Designing a minibinder against a bacterial DUF3037 protein

A surface that mixes exposed hydrocarbon with charged and hydroxyl groups poses a double problem: a binder must cover the nonpolar parts without stranding polar groups away from water. The site considered here, on a bacterial DUF3037 domain-containing protein, is of this kind. All structures and binding effects below are computed, not measured.

Target sequence: MHADKLYEYAVIRLVPKPEREEFFNIGVVMFSKKEKFIRVETKICPKKFALFCPELELKEIERSLDYFKKIANGDNFASPLSHLEIPERFRWLTAVRSAIIQTSRPHPGKSADLNKTFERLFAEAVL

Starting minibinder, 68 residues: NRIRREIESNIRFLSRMLDKVEEALRQLEEEGRSGEISSERYEEERRVLEFDKRLIEEMIERLERRLQ

Two binder helices meet the target. Helix 1 runs past the target's Pro80, Leu81, Leu84, Glu88, Arg91 and Trp92, while helix 2 faces its Tyr67 and the loops around Ser79 and Arg97. Each design makes one substitution in the current lead, the best binder so far, beginning with the starting sequence.

1. The predicted outcome of tyrosine in place of Phe51 is essentially no change in engagement of the target. Either ring, projecting from helix 2, rests against the target's Tyr67, and the added hydroxyl finds no evident partner. Phe51 stays.

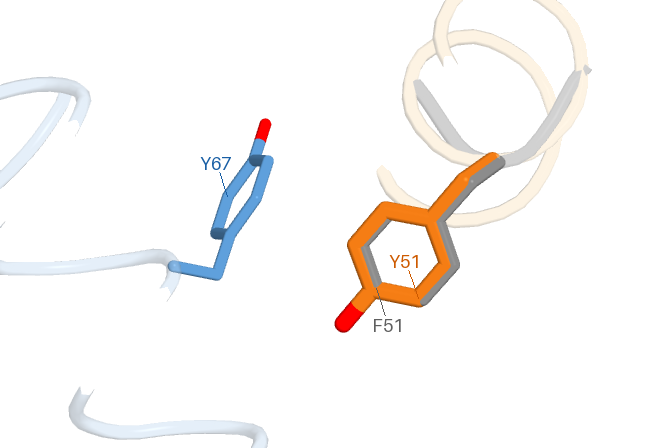
Tyrosine in place of the binder's Phe51, beside target Tyr67, with the old side chain gray, the new one orange and target residues blue. Throughout, dashed lines are the polar contacts of just the one model drawn; some don't hold up in repeat predictions, and the text doesn't count them.

2. If the binder takes alanine in place of Val21, its complex with the target is expected to form less readily. Valine on helix 1 touches the target's Pro80, and alanine is probably too short to cover that ring. The variant cannot be placed reliably, so this is an inference from the old contact. Val21 is retained.

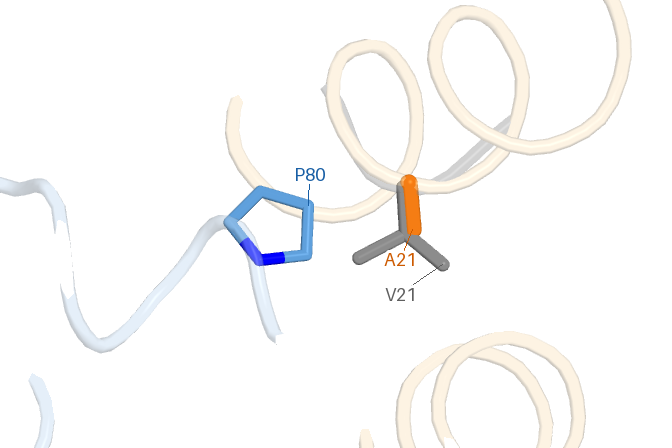
Alanine in place of the binder's Val21, near target Pro80.

3. Tryptophan in place of Met17 is predicted to be highly unfavorable for binding. Methionine reaches from helix 1 to the target's Leu81 and Leu84, whereas the variant has no dependable bound arrangement. A rigid double ring may not fit where a flexible chain does, and the substitution is dropped.

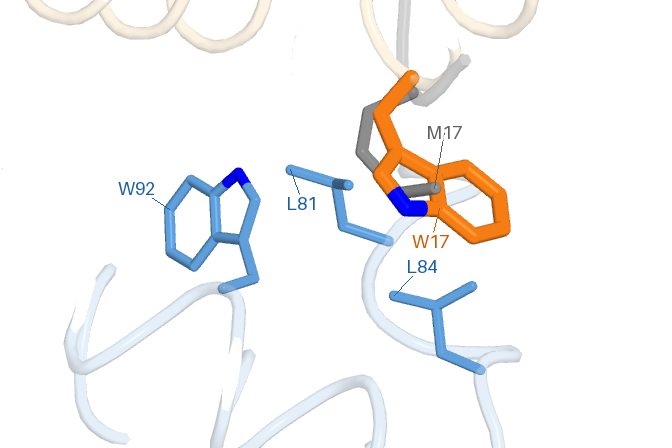
Tryptophan in place of the binder's Met17, with target Leu81, Leu84 and Trp92.

4. With leucine in place of Met17, the modelled affinity is higher than that of the current lead. Leucine keeps the target's Leu81 and Leu84 and adds Trp92, suggesting that a compact, branched chain fits this nonpolar patch better. Nearby, binder Phe13 gains contact with target Glu88, and binder Arg16 no longer sits close to the like charge of target Arg91. Leu17 is carried forward.

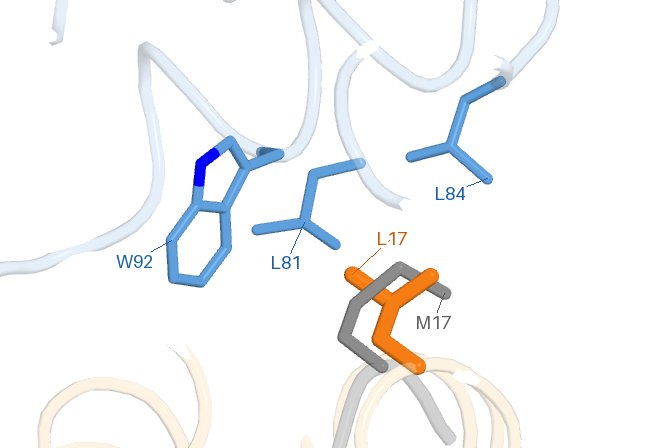
Leucine in place of the binder's Met17, with target Leu81, Leu84 and Trp92.

5. The computed verdict on methionine in place of Asp52 is greatly reduced binding. This helix 2 aspartate hydrogen-bonds to the target's Tyr67 and Ser79 and lies against Leu81. The variant's placement is uncertain, but a thioether is probably a poor replacement for a carboxylate as a hydrogen-bond acceptor. Asp52 stays.

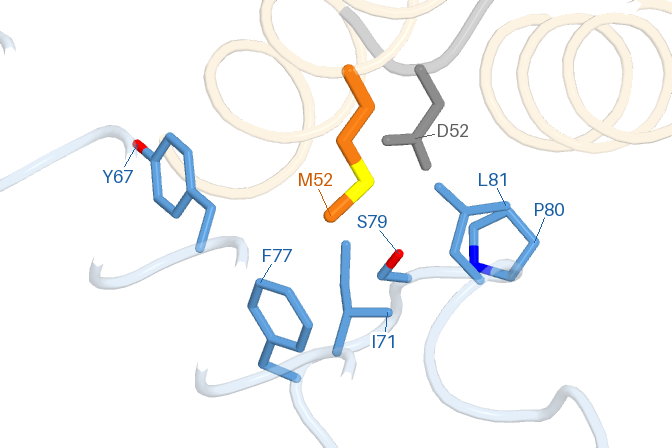
Methionine in place of the binder's Asp52, among target residues including Tyr67, Ser79 and Leu81.

6. Checked in silico, leucine in place of Lys20 looks like an upgrade in predicted binding. The helix 1 lysine lies against the target's Leu84, while leucine only grazes Pro80 and Leu84, so the contacts do not explain the gain. Removing a charge beside a nonpolar patch may help. Leu20 joins the current lead.

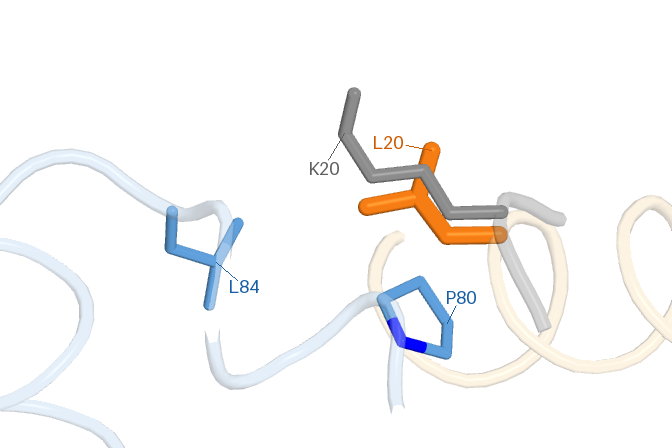
Leucine in place of the binder's Lys20, near target Pro80 and Leu84.

7. The outcome of tryptophan in place of Asp52 is a large predicted loss of engagement. No trustworthy complex emerges. The indole cannot accept hydrogen bonds from the target's Tyr67 and Ser79 as aspartate can, and its bulk may add crowding. The current lead is unchanged.

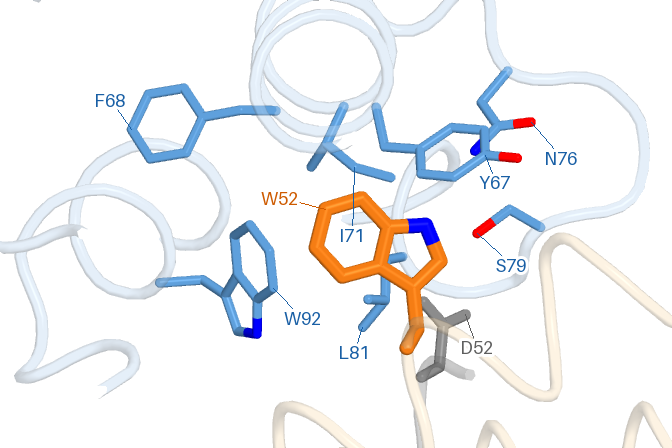
Tryptophan in place of the binder's Asp52, among target residues including Tyr67, Ser79, Leu81 and Trp92.

8. If the binder carries proline in place of Leu17, the complex is predicted to form far less readily. Leucine's contacts with the target's Leu81, Leu84 and Trp92 give way to an unresolved arrangement. Proline lacks a backbone amide hydrogen and probably distorts helix 1, besides offering less side chain for packing. Leu17 remains.

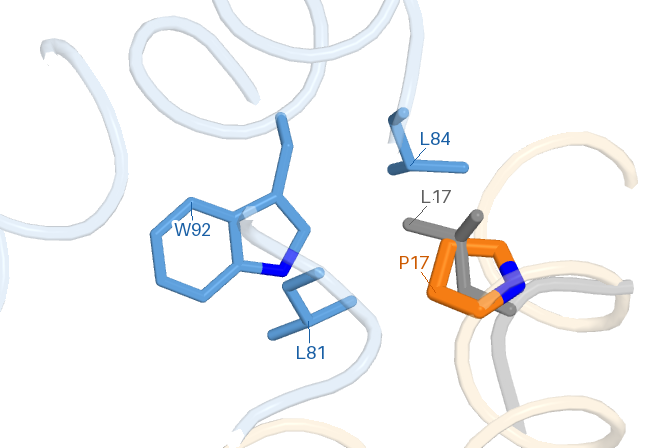
Proline in place of the binder's Leu17, with target Leu81, Leu84 and Trp92.

9. Phenylalanine in place of Leu55 is computed to be strongly unfavorable for binding. Leucine on helix 2 touches the target's Tyr67 and Trp92; the ring keeps Trp92 but trades Tyr67 for Phe68 and Ser98. Binder Met59 also loses target Ala95. The larger side chain may disturb how the helix sits, and it is not kept.

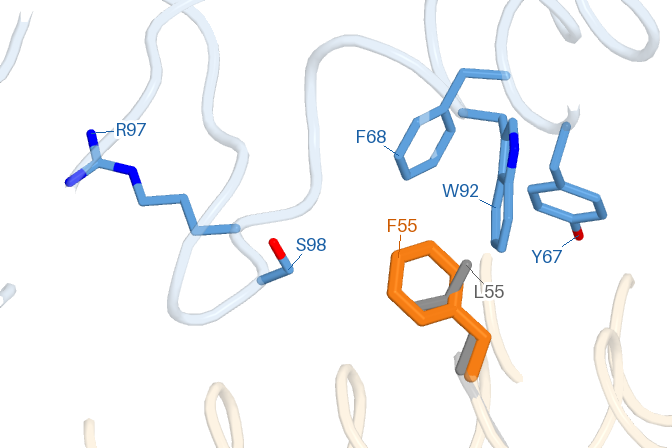
Phenylalanine in place of the binder's Leu55, with target Tyr67, Phe68, Trp92, Arg97 and Ser98.

10. With tryptophan in place of Phe13, predicted affinity exceeds that of the current lead. On helix 1, the indole preserves phenylalanine's contacts with the target's Arg91 and Trp92, reaches Ala95, and both touches and hydrogen-bonds to Glu88. A broader ring with an NH donor apparently outweighs the lost hydrogen bond between binder Ser9 and target Arg91. Trp13 is adopted.

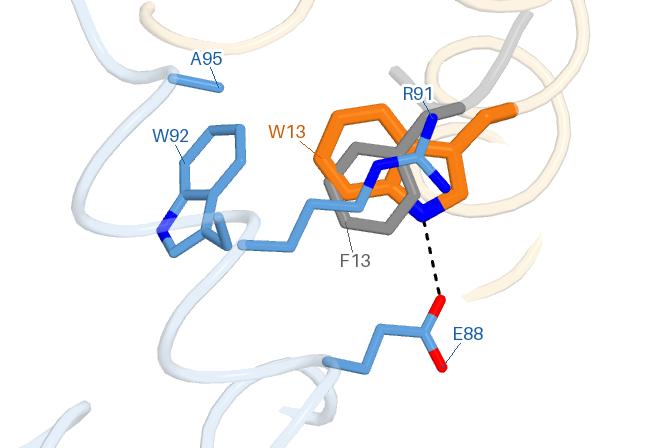
Tryptophan in place of the binder's Phe13, with target Glu88, Arg91, Trp92 and Ala95.

11. The verdict on glutamine in place of Leu55 is improved predicted binding. In the current lead, leucine touches the target's Tyr67, Trp92, Val96 and Ser98; glutamine keeps only Trp92 but hydrogen-bonds to Arg97. Binder Val48 gains target Tyr67, binder Met59 shifts from target Val96 to Arg97, and binder Arg62 loses its hydrogen bond to the backbone of target Arg97. A slender chain with a polar tip seems to suit this loop edge, and Gln55 is carried forward.

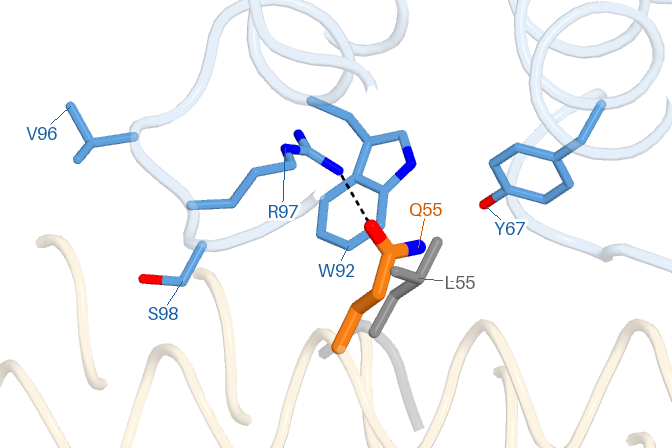
Glutamine in place of the binder's Leu55, with target Tyr67, Trp92, Val96, Arg97 and Ser98.

12. Checked by computation, aspartate in place of Glu45 looks like a wash. Both acids touch the target's Ala78 from helix 2, so the extra methylene appears to matter little. Glu45 stays.

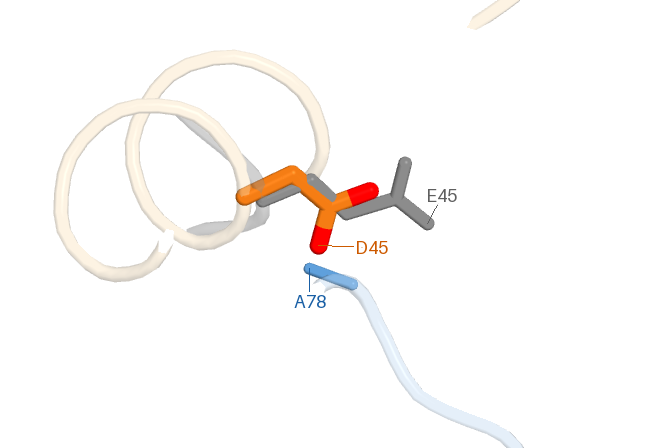
Aspartate in place of the binder's Glu45, beside target Ala78.

13. The modelled outcome of glutamine in place of Asn10 is about the same engagement. Either amide on helix 1 hydrogen-bonds to the target's Arg91, whose flexibility may absorb the difference in length. Asn10 is retained.

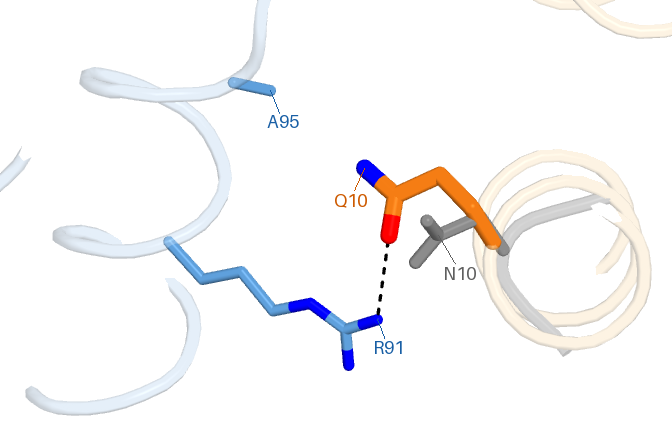
Glutamine in place of the binder's Asn10, with target Arg91 and Ala95.

14. If the binder has aspartate in place of Met59, the complex is expected to form less readily. Methionine on helix 2 lies against the target's Trp92 and Arg97; aspartate instead forms a salt bridge with Arg97, against which binder Gln55 now also packs. However, binder Trp13 loses packing with target Glu88 and Ala95, and binder Leu17 loses target Trp92. The charge pair apparently fails to repay the lost packing, so Met59 stays.

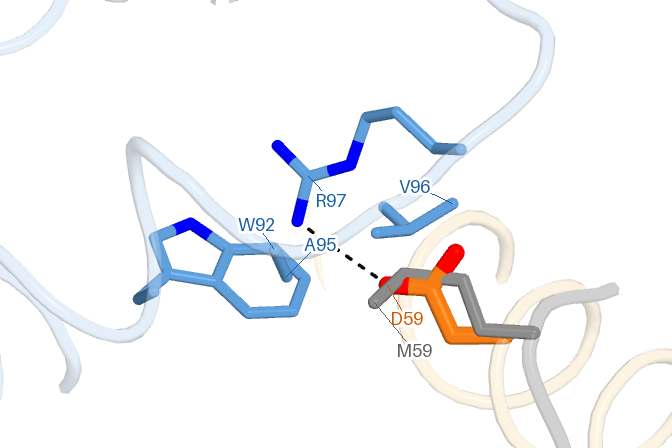
Aspartate in place of the binder's Met59, with target Trp92, Ala95, Val96 and Arg97.

15. Leucine in place of Phe51 is predicted to be roughly neutral for binding. Leucine gives up the target's Tyr67 without finding a consistent partner, and binder Asp52 loses its touch on target Leu81. These contacts seem to contribute little. The current lead keeps Phe51.

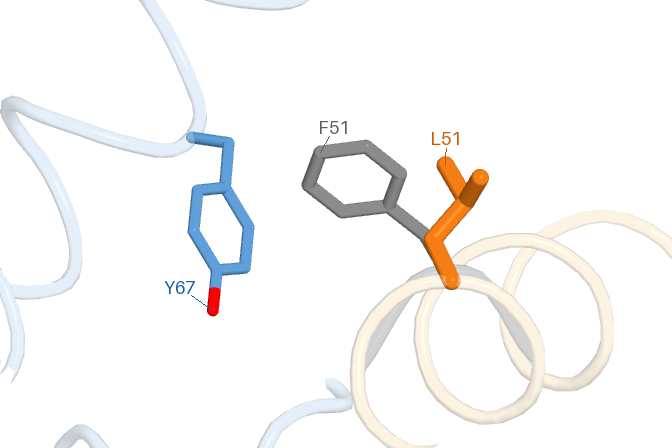
Leucine in place of the binder's Phe51, near target Tyr67.

16. With isoleucine in place of Val48, computed affinity seems level with that of the current lead. This helix 2 position keeps the target's Tyr67, Ala78 and Ser79 and now reaches Phe77, but the added contact brings no clear benefit. Val48 remains.

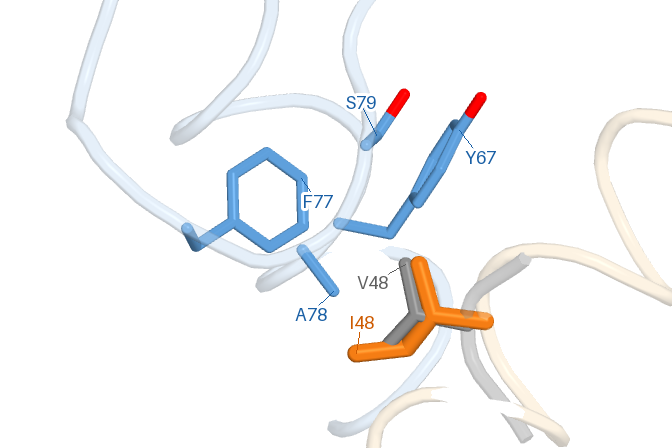
Isoleucine in place of the binder's Val48, with target Tyr67, Phe77, Ala78 and Ser79.

17. The verdict on arginine in place of Asp52 is sharply reduced predicted binding. The variant finds no reliable position on the target. A long, positive hydrogen-bond donor probably cannot reproduce the short carboxylate's bonds to the target's Tyr67 and Ser79. Asp52 stays, although all the replacements tried are also larger, so size and chemistry cannot be separated.

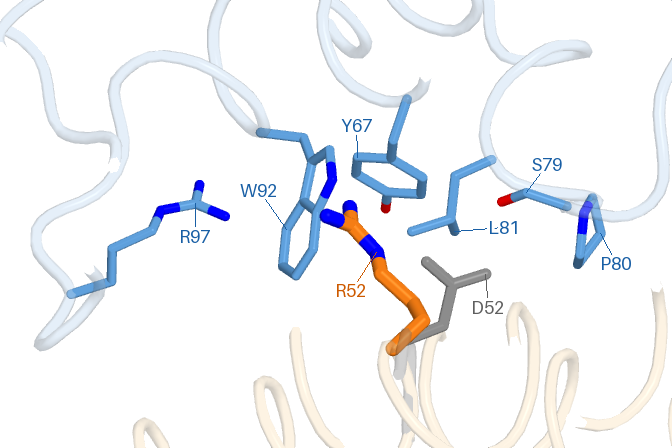
Arginine in place of the binder's Asp52, overlaid on the earlier design's pose, with target residues including Tyr67, Ser79 and Leu81.

18. Checked in silico, lysine in place of Leu17 looks like a major downgrade in predicted binding. Its bound geometry is uncertain, but lysine would bring a charge to where leucine meets the target's Leu81, Leu84 and Trp92. Stripping water from that charge is probably too costly, and Leu17 is kept.

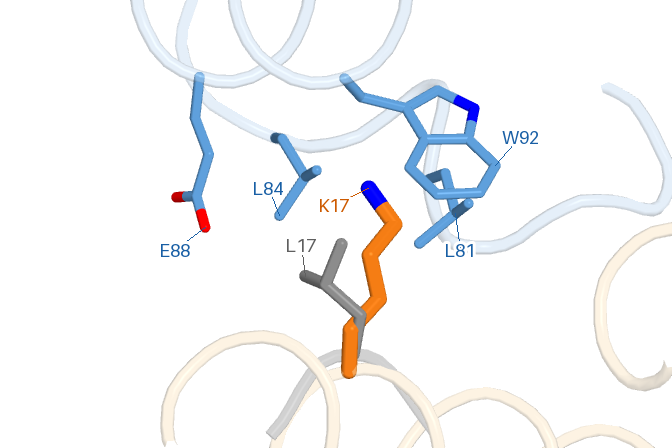
Lysine in place of the binder's Leu17, overlaid on the earlier design's pose, with target Leu81, Leu84, Glu88 and Trp92.

The best overall is design 11, which combines Trp13, Leu17, Leu20 and Gln55. It is predicted to bind far better than the starting minibinder, and its interface is modelled with confidence.

Final sequence: NRIRREIESNIRWLSRLLDLVEEALRQLEEEGRSGEISSERYEEERRVLEFDKRQIEEMIERLERRLQ

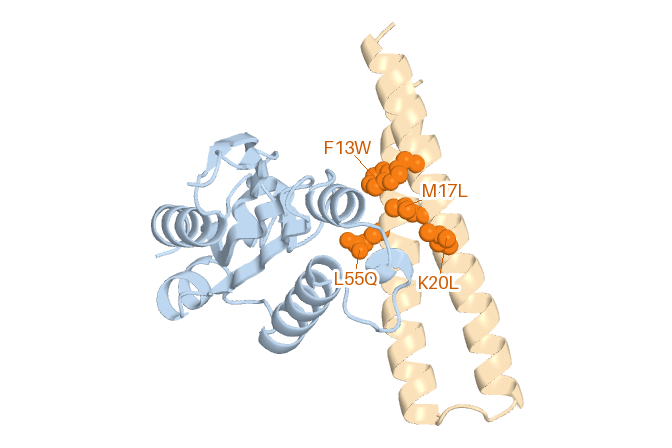
The whole final complex, with the target pale blue, the binder pale orange and the side chains that differ from the start as orange spheres.

On helix 1, the predictions favor well-fitted nonpolar side chains over the target's Pro80, Leu81, Leu84 and Trp92: leucine at binder positions 17 and 20, and valine rather than alanine at 21. At binder position 13 they favor tryptophan, which pairs broad packing with a hydrogen bond to target Glu88.

On helix 2, they favor aspartate at 52 for the target's Tyr67 and Ser79, with glutamine at 55 and methionine at 59 for its Trp92 and Arg97. Binder positions 10, 45, 48 and 51 tolerate the modest changes tried. The predictions argue against a bulky ring, a positive charge or proline at 17, phenylalanine at 55, trading packing for a salt bridge at 59, and giving up the small carboxylate at 52.